An arginine on a loop lay in the middle of the site on the bacterial DNA protection during starvation protein, with small hydrophobic side chains on the helices beside it and charged residues around the rim. Every structure here was modelled, and computation, not measurement, decided whether an edit strengthened binding, weakened it or left it alone.

The target sequence: MKTSIGIKDADLKKVAKLLNVLLADEHILYMKTRNAHWNVEGADFHAAHLFLESQYDELAEVIDEIAERVRTLGHYAVGTFDKYLKLTRLTESTSEKTDSQSYYKELLADHEAIAMALRADISVVEETADNGTEDFLVGLLEKHEKMAWMLRAHFIK

The starting design, a 63-residue minibinder: MDFFDVLDEREENPDFDPDTFIAKLLELPDGPHADLYRDFAAALAPRRGEQREEAERLGLKVI

Here is the predicted structure of the unmutated complex.
């Protein structure tokens, strides 16, 4: 059944494409955060292990919300790793360091990159009638900024 | 050319690597939203260099 919610078909397609790229980004970040949770070593292991779990748990909820927003707009969410790797704006890690500081530095940079990408994506959505997606993306921006702060707080300078 | 044109090119070419993607974003001509996507790419480009140097030290490929 065709979507009839006051948004042009061309804009529905454009916004859904942005959301599927973001969905890919979030899956990459989710897996990198899980990888850090599994493989972190050091005197702070217990704290790092639990902290990283809290972050990927939040990312799992973000992932579901993005996919369901794509469906709400009348498009299909991307659901294969192959497609995620081809769509993502992030990169996978090549580091073999397992200390918490090394993991936090990389994850912080990814959250900051997603925040910048979200600012760009919001500017595109602002030109459409999709006020719901604009508000949704602003919410995600705030979540990533907070998760970035939580990571950044591990670096006293 | 805009961000969506670059996305379309990457989706059509499975050999379109992340360094090419970042370079294309950095070179976006002036237009709607171009500054924000260029800013994003400029923040990401140094990390690609760091990732490539680390991968070379470890004998790995950068993806």
């Amino acid at each position: 059944m065709k979507t009839s919610i006051g948004i042009k078909d061309a804009d529905l397609k454009k916004v859904a494409k942005l959301l599927n790229v973001l969905l890919a980004d979030e899956h990459i970040l989710y897996m990198k955060t899980r990888n850090a949770h599994w493989n972190v070593e050091g005197a702070d292991f217990h704290a790092a292990h639990l902290f990283l779990e809290s972050q990927y748990d939040e990312l799992a909820e973000v992932i579901d919300e993005i996919a369901e927003r794509v469906r709400t707009l009348g498009h299909y969410a991307v659901g294969t790793f192959d497609k995620y790797l081809k769509l993502t704006r992030l990169t996978e890690s090549t580091s073999e360091k397992t200390d918490s500081q090394s993991y936090y530095k990389e994850l912080l940079a990814d959250h900051e990159a997603i925040a910048m990408a979200l600012r760009a994506d919001i500017s595109v959505v602002e030109e459409t009638a999709d006020n719901g997606t604009e508000d949704f993306l602003v919410g995600l921006l705030e979540k990533h900024e907070k998760m970035a702060w939580m990571l950044r707080a591990h670096f006293i300078k | 050319m805009d961000f969506f044109d670059v996305l379309d090119e990457r989706e059509e070419n499975p050999d379109f690597d992340p360094d090419t993607f970042i370079a294309k974003l950095l070179e976006l001509p002036d237009g709607p939203h171009a500054d924000l996507y260029r800013d994003f790419a400029a923040a990401l480009a140094p990390r690609r260099g760091e990732q490539r140097e680390e991968a070379e030290r470890l004998g790995l490929k950068v993806i």

That arginine, target R89, touched F3, F21 and F40, one from each of the binder's three helices. Helix 1 also covered the target around K17 and L18, while helix 3 ran along the stretch from A109 to V124. Each candidate was made from the current lead and compared with it.

The first candidate combined the loop edits H33R and K61H with R48A in helix 3, and predicted binding was far weaker. H33 had hydrogen-bonded to target S123 and E127, R48 had rested on target T91, and K61 had been peripheral. No reliable pose emerged, and the three effects could not be separated.

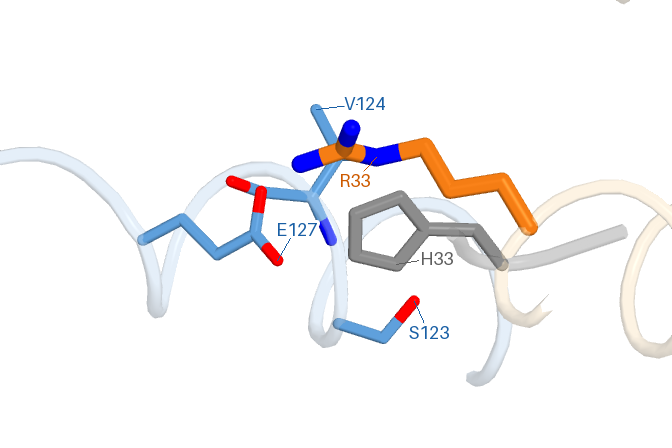
H33R overlaid on the earlier pose, with the old side chain gray, the new one orange, and target S123, V124 and E127 blue. Throughout, dashed lines are the polar contacts of just the one model drawn; only those that persist from model to model count as bonds in the text.

P18M, in helix 2, was predicted to stabilize the complex. Proline had only grazed target T91, whereas methionine lay against both T91 and R89. Its longer, flexible side chain probably filled space that the ring could not reach. This became the current lead.

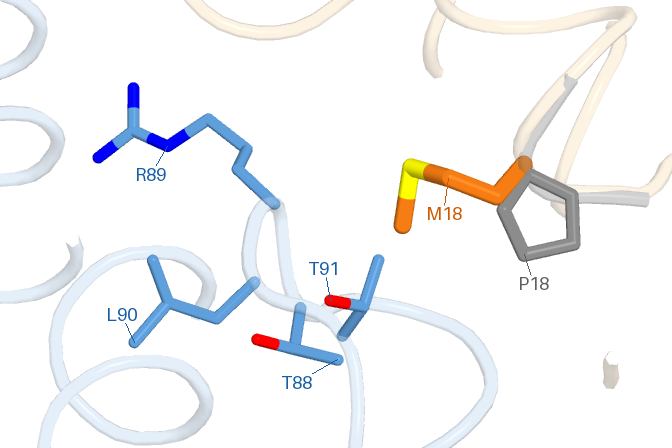
P18M beside target T88, R89, L90 and T91.

F21Q, in the same helix, was predicted to be severely damaging. The phenyl ring had leaned on target R89, and with glutamine the binder could not be placed with confidence. An aromatic face suits arginine's flat guanidinium group, and a flexible amide was presumably a poor substitute.

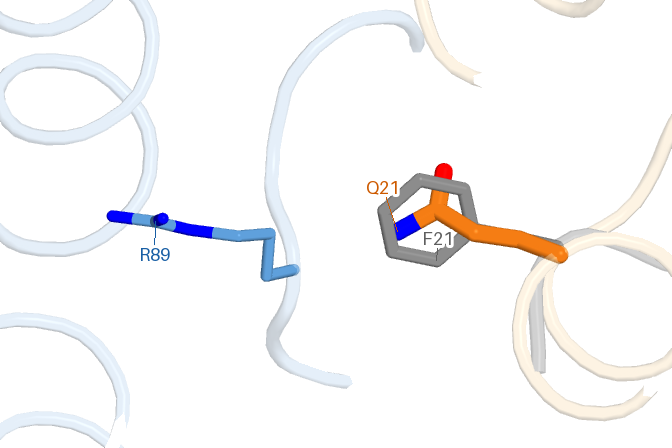
F21Q beside target R89.

M18S and F21G, with P32N in a loop, gave a much poorer predicted binder. M18 and F21 had both touched target R89, while P32 had only skimmed target E127. There was no dependable pose, plausibly because helix 2 lost its packing surface and gained a glycine, which tends to loosen helices.

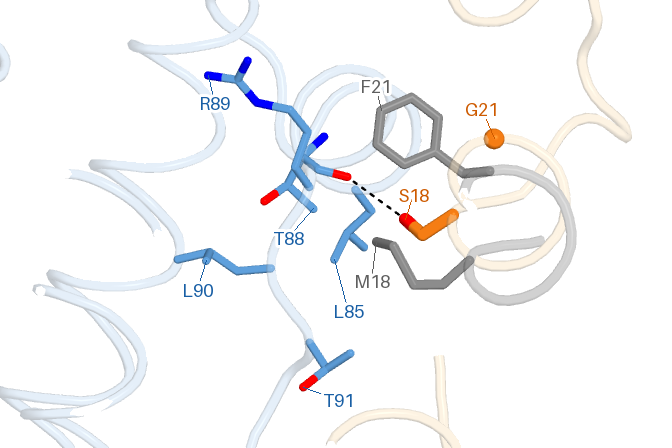
M18S and F21G near target R89 and T91.

With F3Y, in helix 1, the modelled interface improved. The ring stayed on target L18, and the residue now hydrogen-bonded to target R89. Tyrosine seemed to suit this border between nonpolar and charged surface, although contacts also shifted elsewhere, with binder R48 gaining a hydrogen bond to target T91. The edit was carried forward.

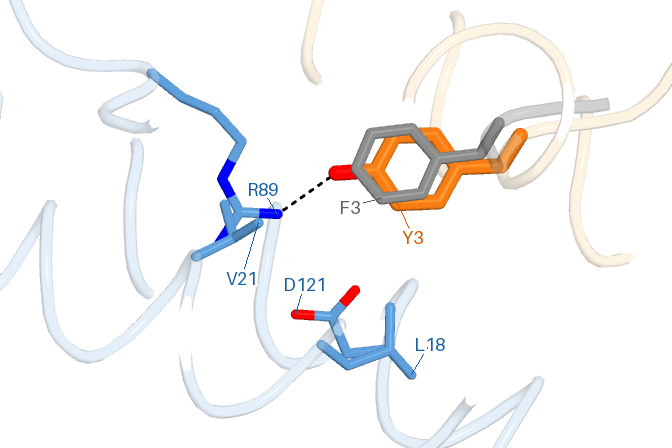
F3Y among target L18, V21, R89 and D121.

Combining F21H with the helix 3 edits Y37Q and R47E was predicted to destabilize the complex greatly. Besides altering the ring on target R89, it removed a tyrosine hydrogen-bonded to target D121 and reversed a charge paired with target D110. Repulsion from that aspartate may have contributed, but there was no trustworthy pose to inspect.

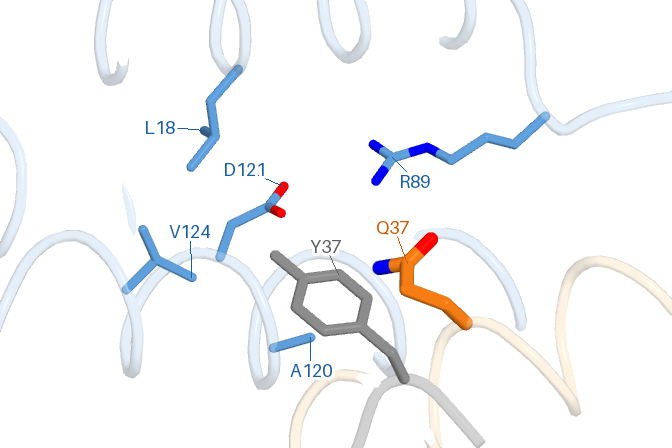
Y37Q near target A120, D121 and V124.

Y3Q, Y37W and R48Q together made predicted binding much weaker. The original residues had hydrogen-bonded to target R89, D121 and T91, respectively, and both tyrosines had supplied packing. The binder found no convincing position, perhaps through a lost ring at position 3 or excess bulk at 37.

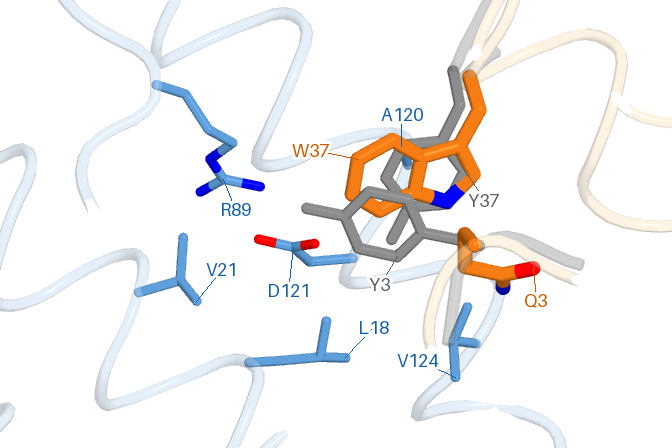
Y37W and Y3Q near target L18, R89, D121 and V124.

Y37F alone was a poorer predicted binder. Phenylalanine still covered target A120 and V124 but could not hydrogen-bond to the side chain or backbone of D121. Since the edit removed only a hydroxyl, that polar link was the likely reason to prefer tyrosine.

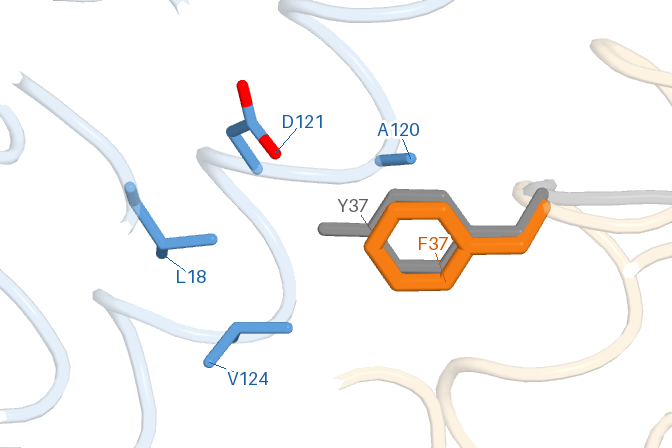
Y37F among target L18, A120, D121 and V124.

F40W in helix 3, with V62L and I63R in the tail, was predicted to be advantageous. Tryptophan kept the packing on target R89, M116 and A117 and added a hydrogen bond to the backbone of A113, something an indole NH can do and a phenyl ring cannot. Binder R63 reached target L85, L62 remained marginal, and binder L44 now met target A113. All three edits entered the current lead, their individual shares unresolved.

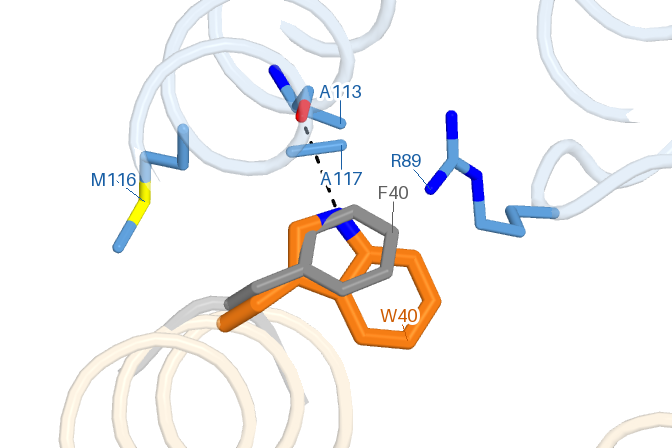
F40W among target R89, A113, M116 and A117.

Pairing R10E in helix 1 with Y37G was predicted to be highly damaging. R10 had hydrogen-bonded to the target backbone at K86, L87 and T88, and glutamate cannot donate to carbonyls in that way. Glycine also stripped away the ring covering target A120 and V124. Either loss might explain why no credible pose remained.

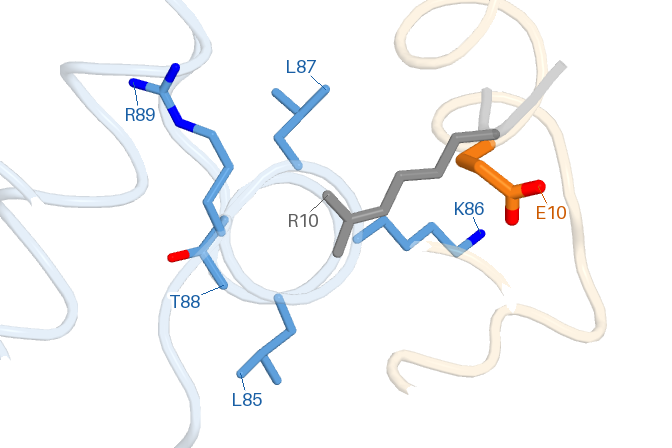
R10E beside target residues L85 to R89.

Predicted binding was stronger with D8Q in helix 1 and L44Q in helix 3, and both were kept. Q8 gave up a salt bridge to target K17, while Q44 touched target A113 as leucine had. Binder R47 gained a hydrogen bond to the backbone of target E106, but the contacts did not clearly explain the improvement.

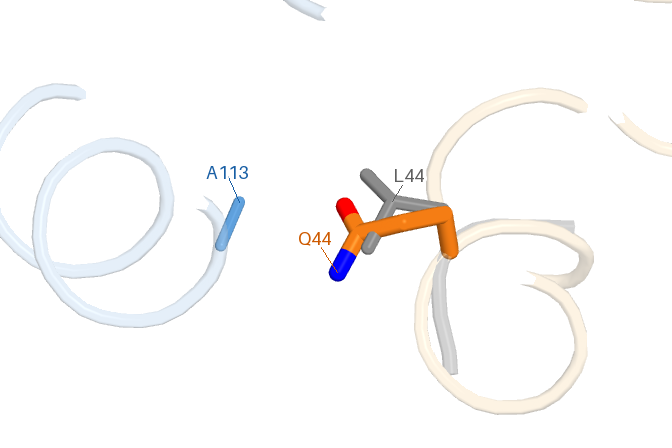
L44Q beside target A113.

The modelled interface deteriorated with F21W and the helix 3 edit L36F. W21 still lay on target R89, and F36 extended leucine's contact with target A120 to R119 and S123. The added contacts did not account for the result; the larger rings may have fitted less comfortably.

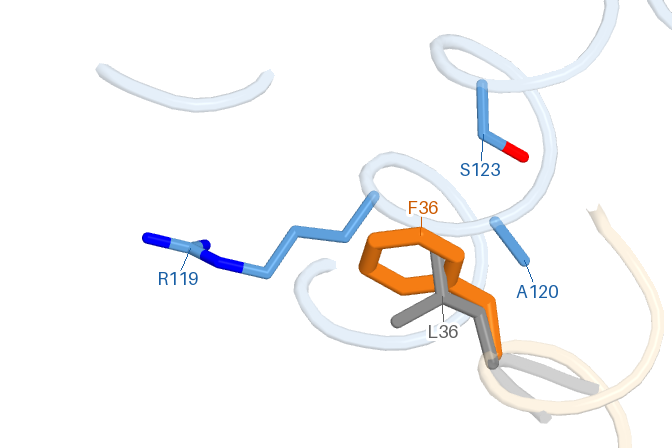
L36F beside target R119, A120 and S123.

R48E and L58S in helix 3, with R63H in the tail, were predicted to destabilize the complex. The hydrogen bond from R48 to target T91 disappeared, as did the packing of R63 on target L85, and none of the replacements held a steady contact. Binder R47 also let go of target E106 and A109, suggesting that this end of the interface had loosened.

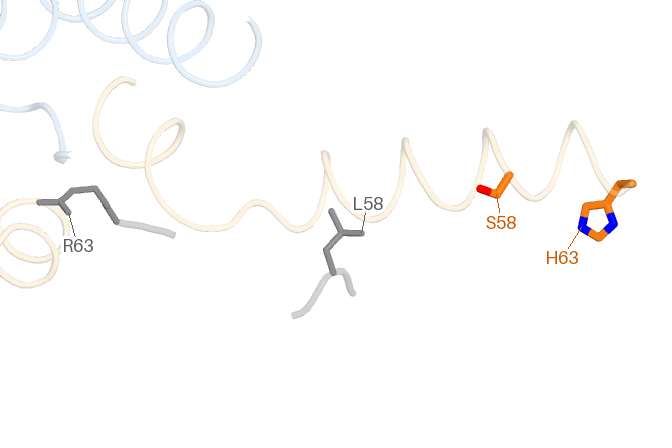
R63H and L58S, with the old binder overlaid on the new pose and no target residue near enough to draw.

E54Q, late in helix 3, was predicted to be tolerated, without real gain. Glutamate had hardly reached target T94, whereas glutamine hydrogen-bonded to its side chain and backbone. Such bonds at an edge may do little more than replace bonds to water. The current lead stood.

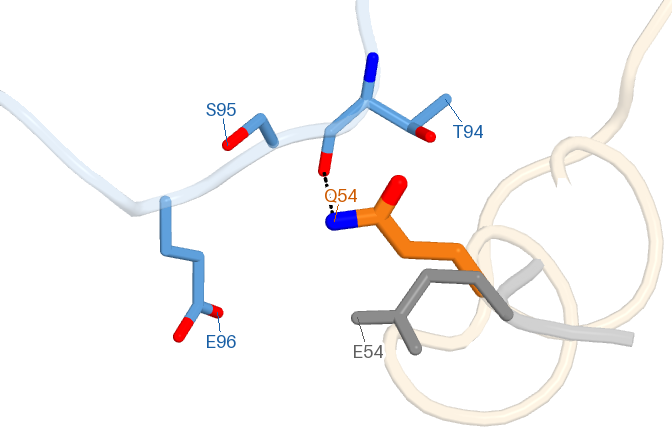
E54Q beside target T94, S95 and E96.

D39G, also in helix 3, left predicted binding essentially unchanged and was not adopted. Both residues merely brushed target M116, so there was apparently little interaction to lose.

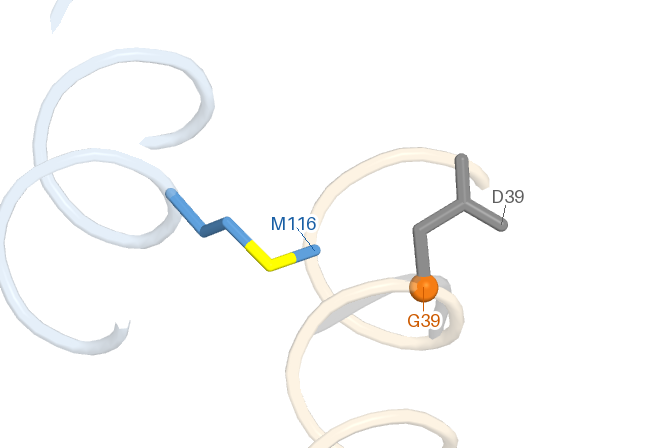
D39G beside target M116.

F4Y in helix 1, together with Y37F, produced a poorer predicted binder. Y4 kept target K14 and K17 but lost the hydrophobic L18 and V124, possibly because its hydroxyl was unwelcome there. F37 again lacked the bond to target D121. Because Y37F had been unfavorable alone, the cost of F4Y remained uncertain.

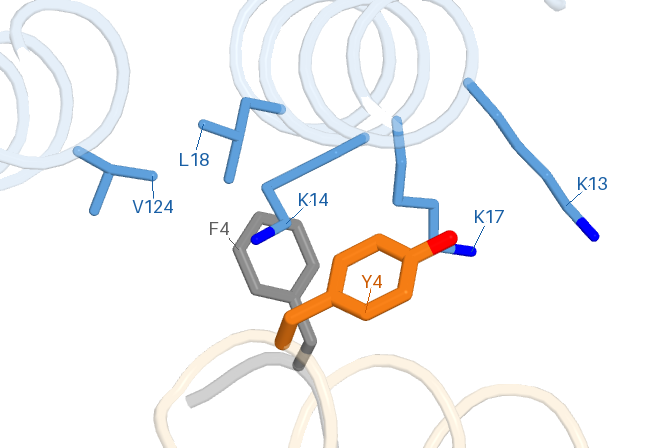
F4Y among target K13, K14, K17, L18 and V124.

With R10V alone, predicted binding fell sharply. Valine's short, nonpolar side chain could not replace arginine's hydrogen bonds to the backbone of target K86, L87 and T88, and the binder's placement became uncertain. This pointed to R10 as an anchor at the end of that target helix.

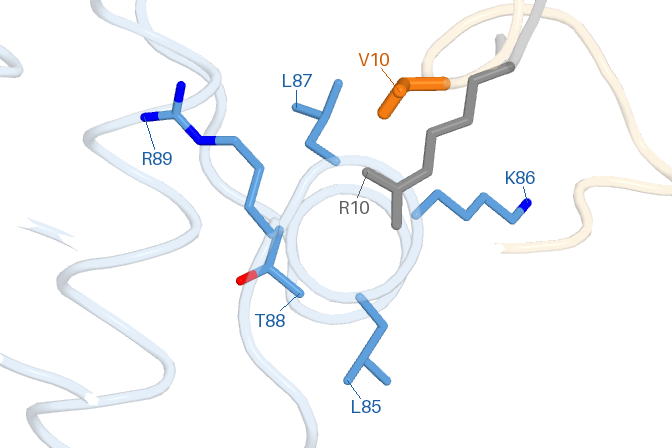
R10V overlaid on the earlier pose, beside target residues L85 to R89.

R10V accompanied by Q51V and L58D in helix 3 was predicted to be damaging, though less severely. Here a pose survived, with V10 against target K86 and the backbone bonds gone. V51 largely withdrew from target T91, and D58 made no lasting contact. Nothing in these contacts explained the milder loss.

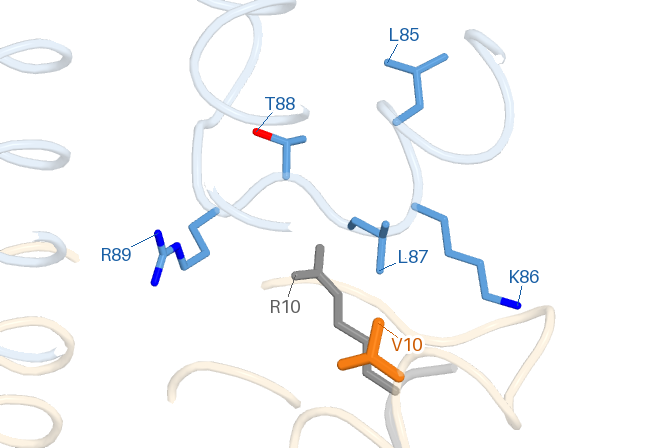
R10V with target L85, K86, L87, T88 and R89.

The loop edits P32A and R63K were predicted to be neutral and were not retained. Position 32 stayed at the fringe of target E127, while lysine touched target L85 more lightly than arginine had, suggesting that this tail contact mattered little.

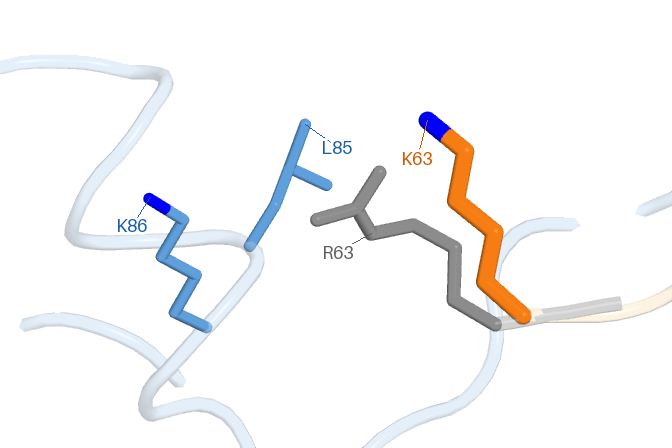
R63K beside target L85 and K86.

The best of the series was the candidate that added D8Q and L44Q to P18M, F3Y, F40W, V62L and I63R. It was a far better predicted binder than the start, with a confidently modelled interface.

Its sequence: MDYFDVLQEREENPDFDMDTFIAKLLELPDGPHADLYRDWAAAQAPRRGEQREEAERLGLKLR

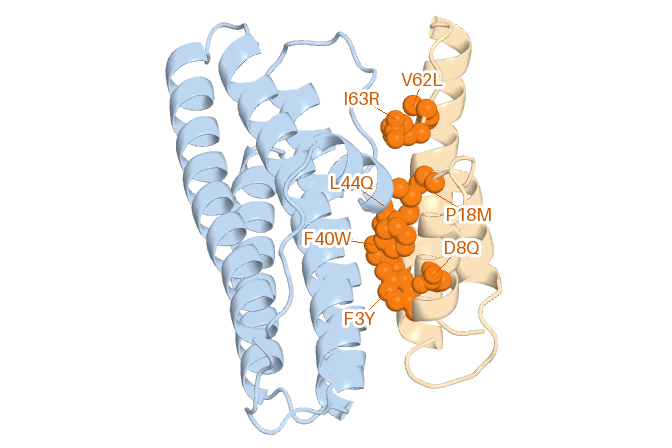
The whole final complex, with the target pale blue, the binder pale orange, and side chains that differ from the start as orange spheres.

The predictions favored surrounding target R89 with large side chains from all three binder helices: a hydrogen-bonding tyrosine at 3, methionine at 18, phenylalanine at 21 and an aromatic at 40, where tryptophan was tested only alongside other edits. They also favored two polar anchors, each supported by a single edit: binder R10, a long donor reaching the target backbone from K86 to T88, and binder Y37, whose ring covered target A120 and V124 while its hydroxyl engaged D121. Binder F4, H33, R47 and R48 completed the modelled interface, although the evidence for keeping them came only from combined edits.

The changes to avoid, on these predictions, were shortening R10 or reversing its charge, making position 21 small or polar, removing the hydroxyl of Y37, and enlarging 21 and 36 together. Binder positions 32, 39, 54 and 63 allowed some variation, and extra contacts at the rim did not in themselves bring stronger predicted binding.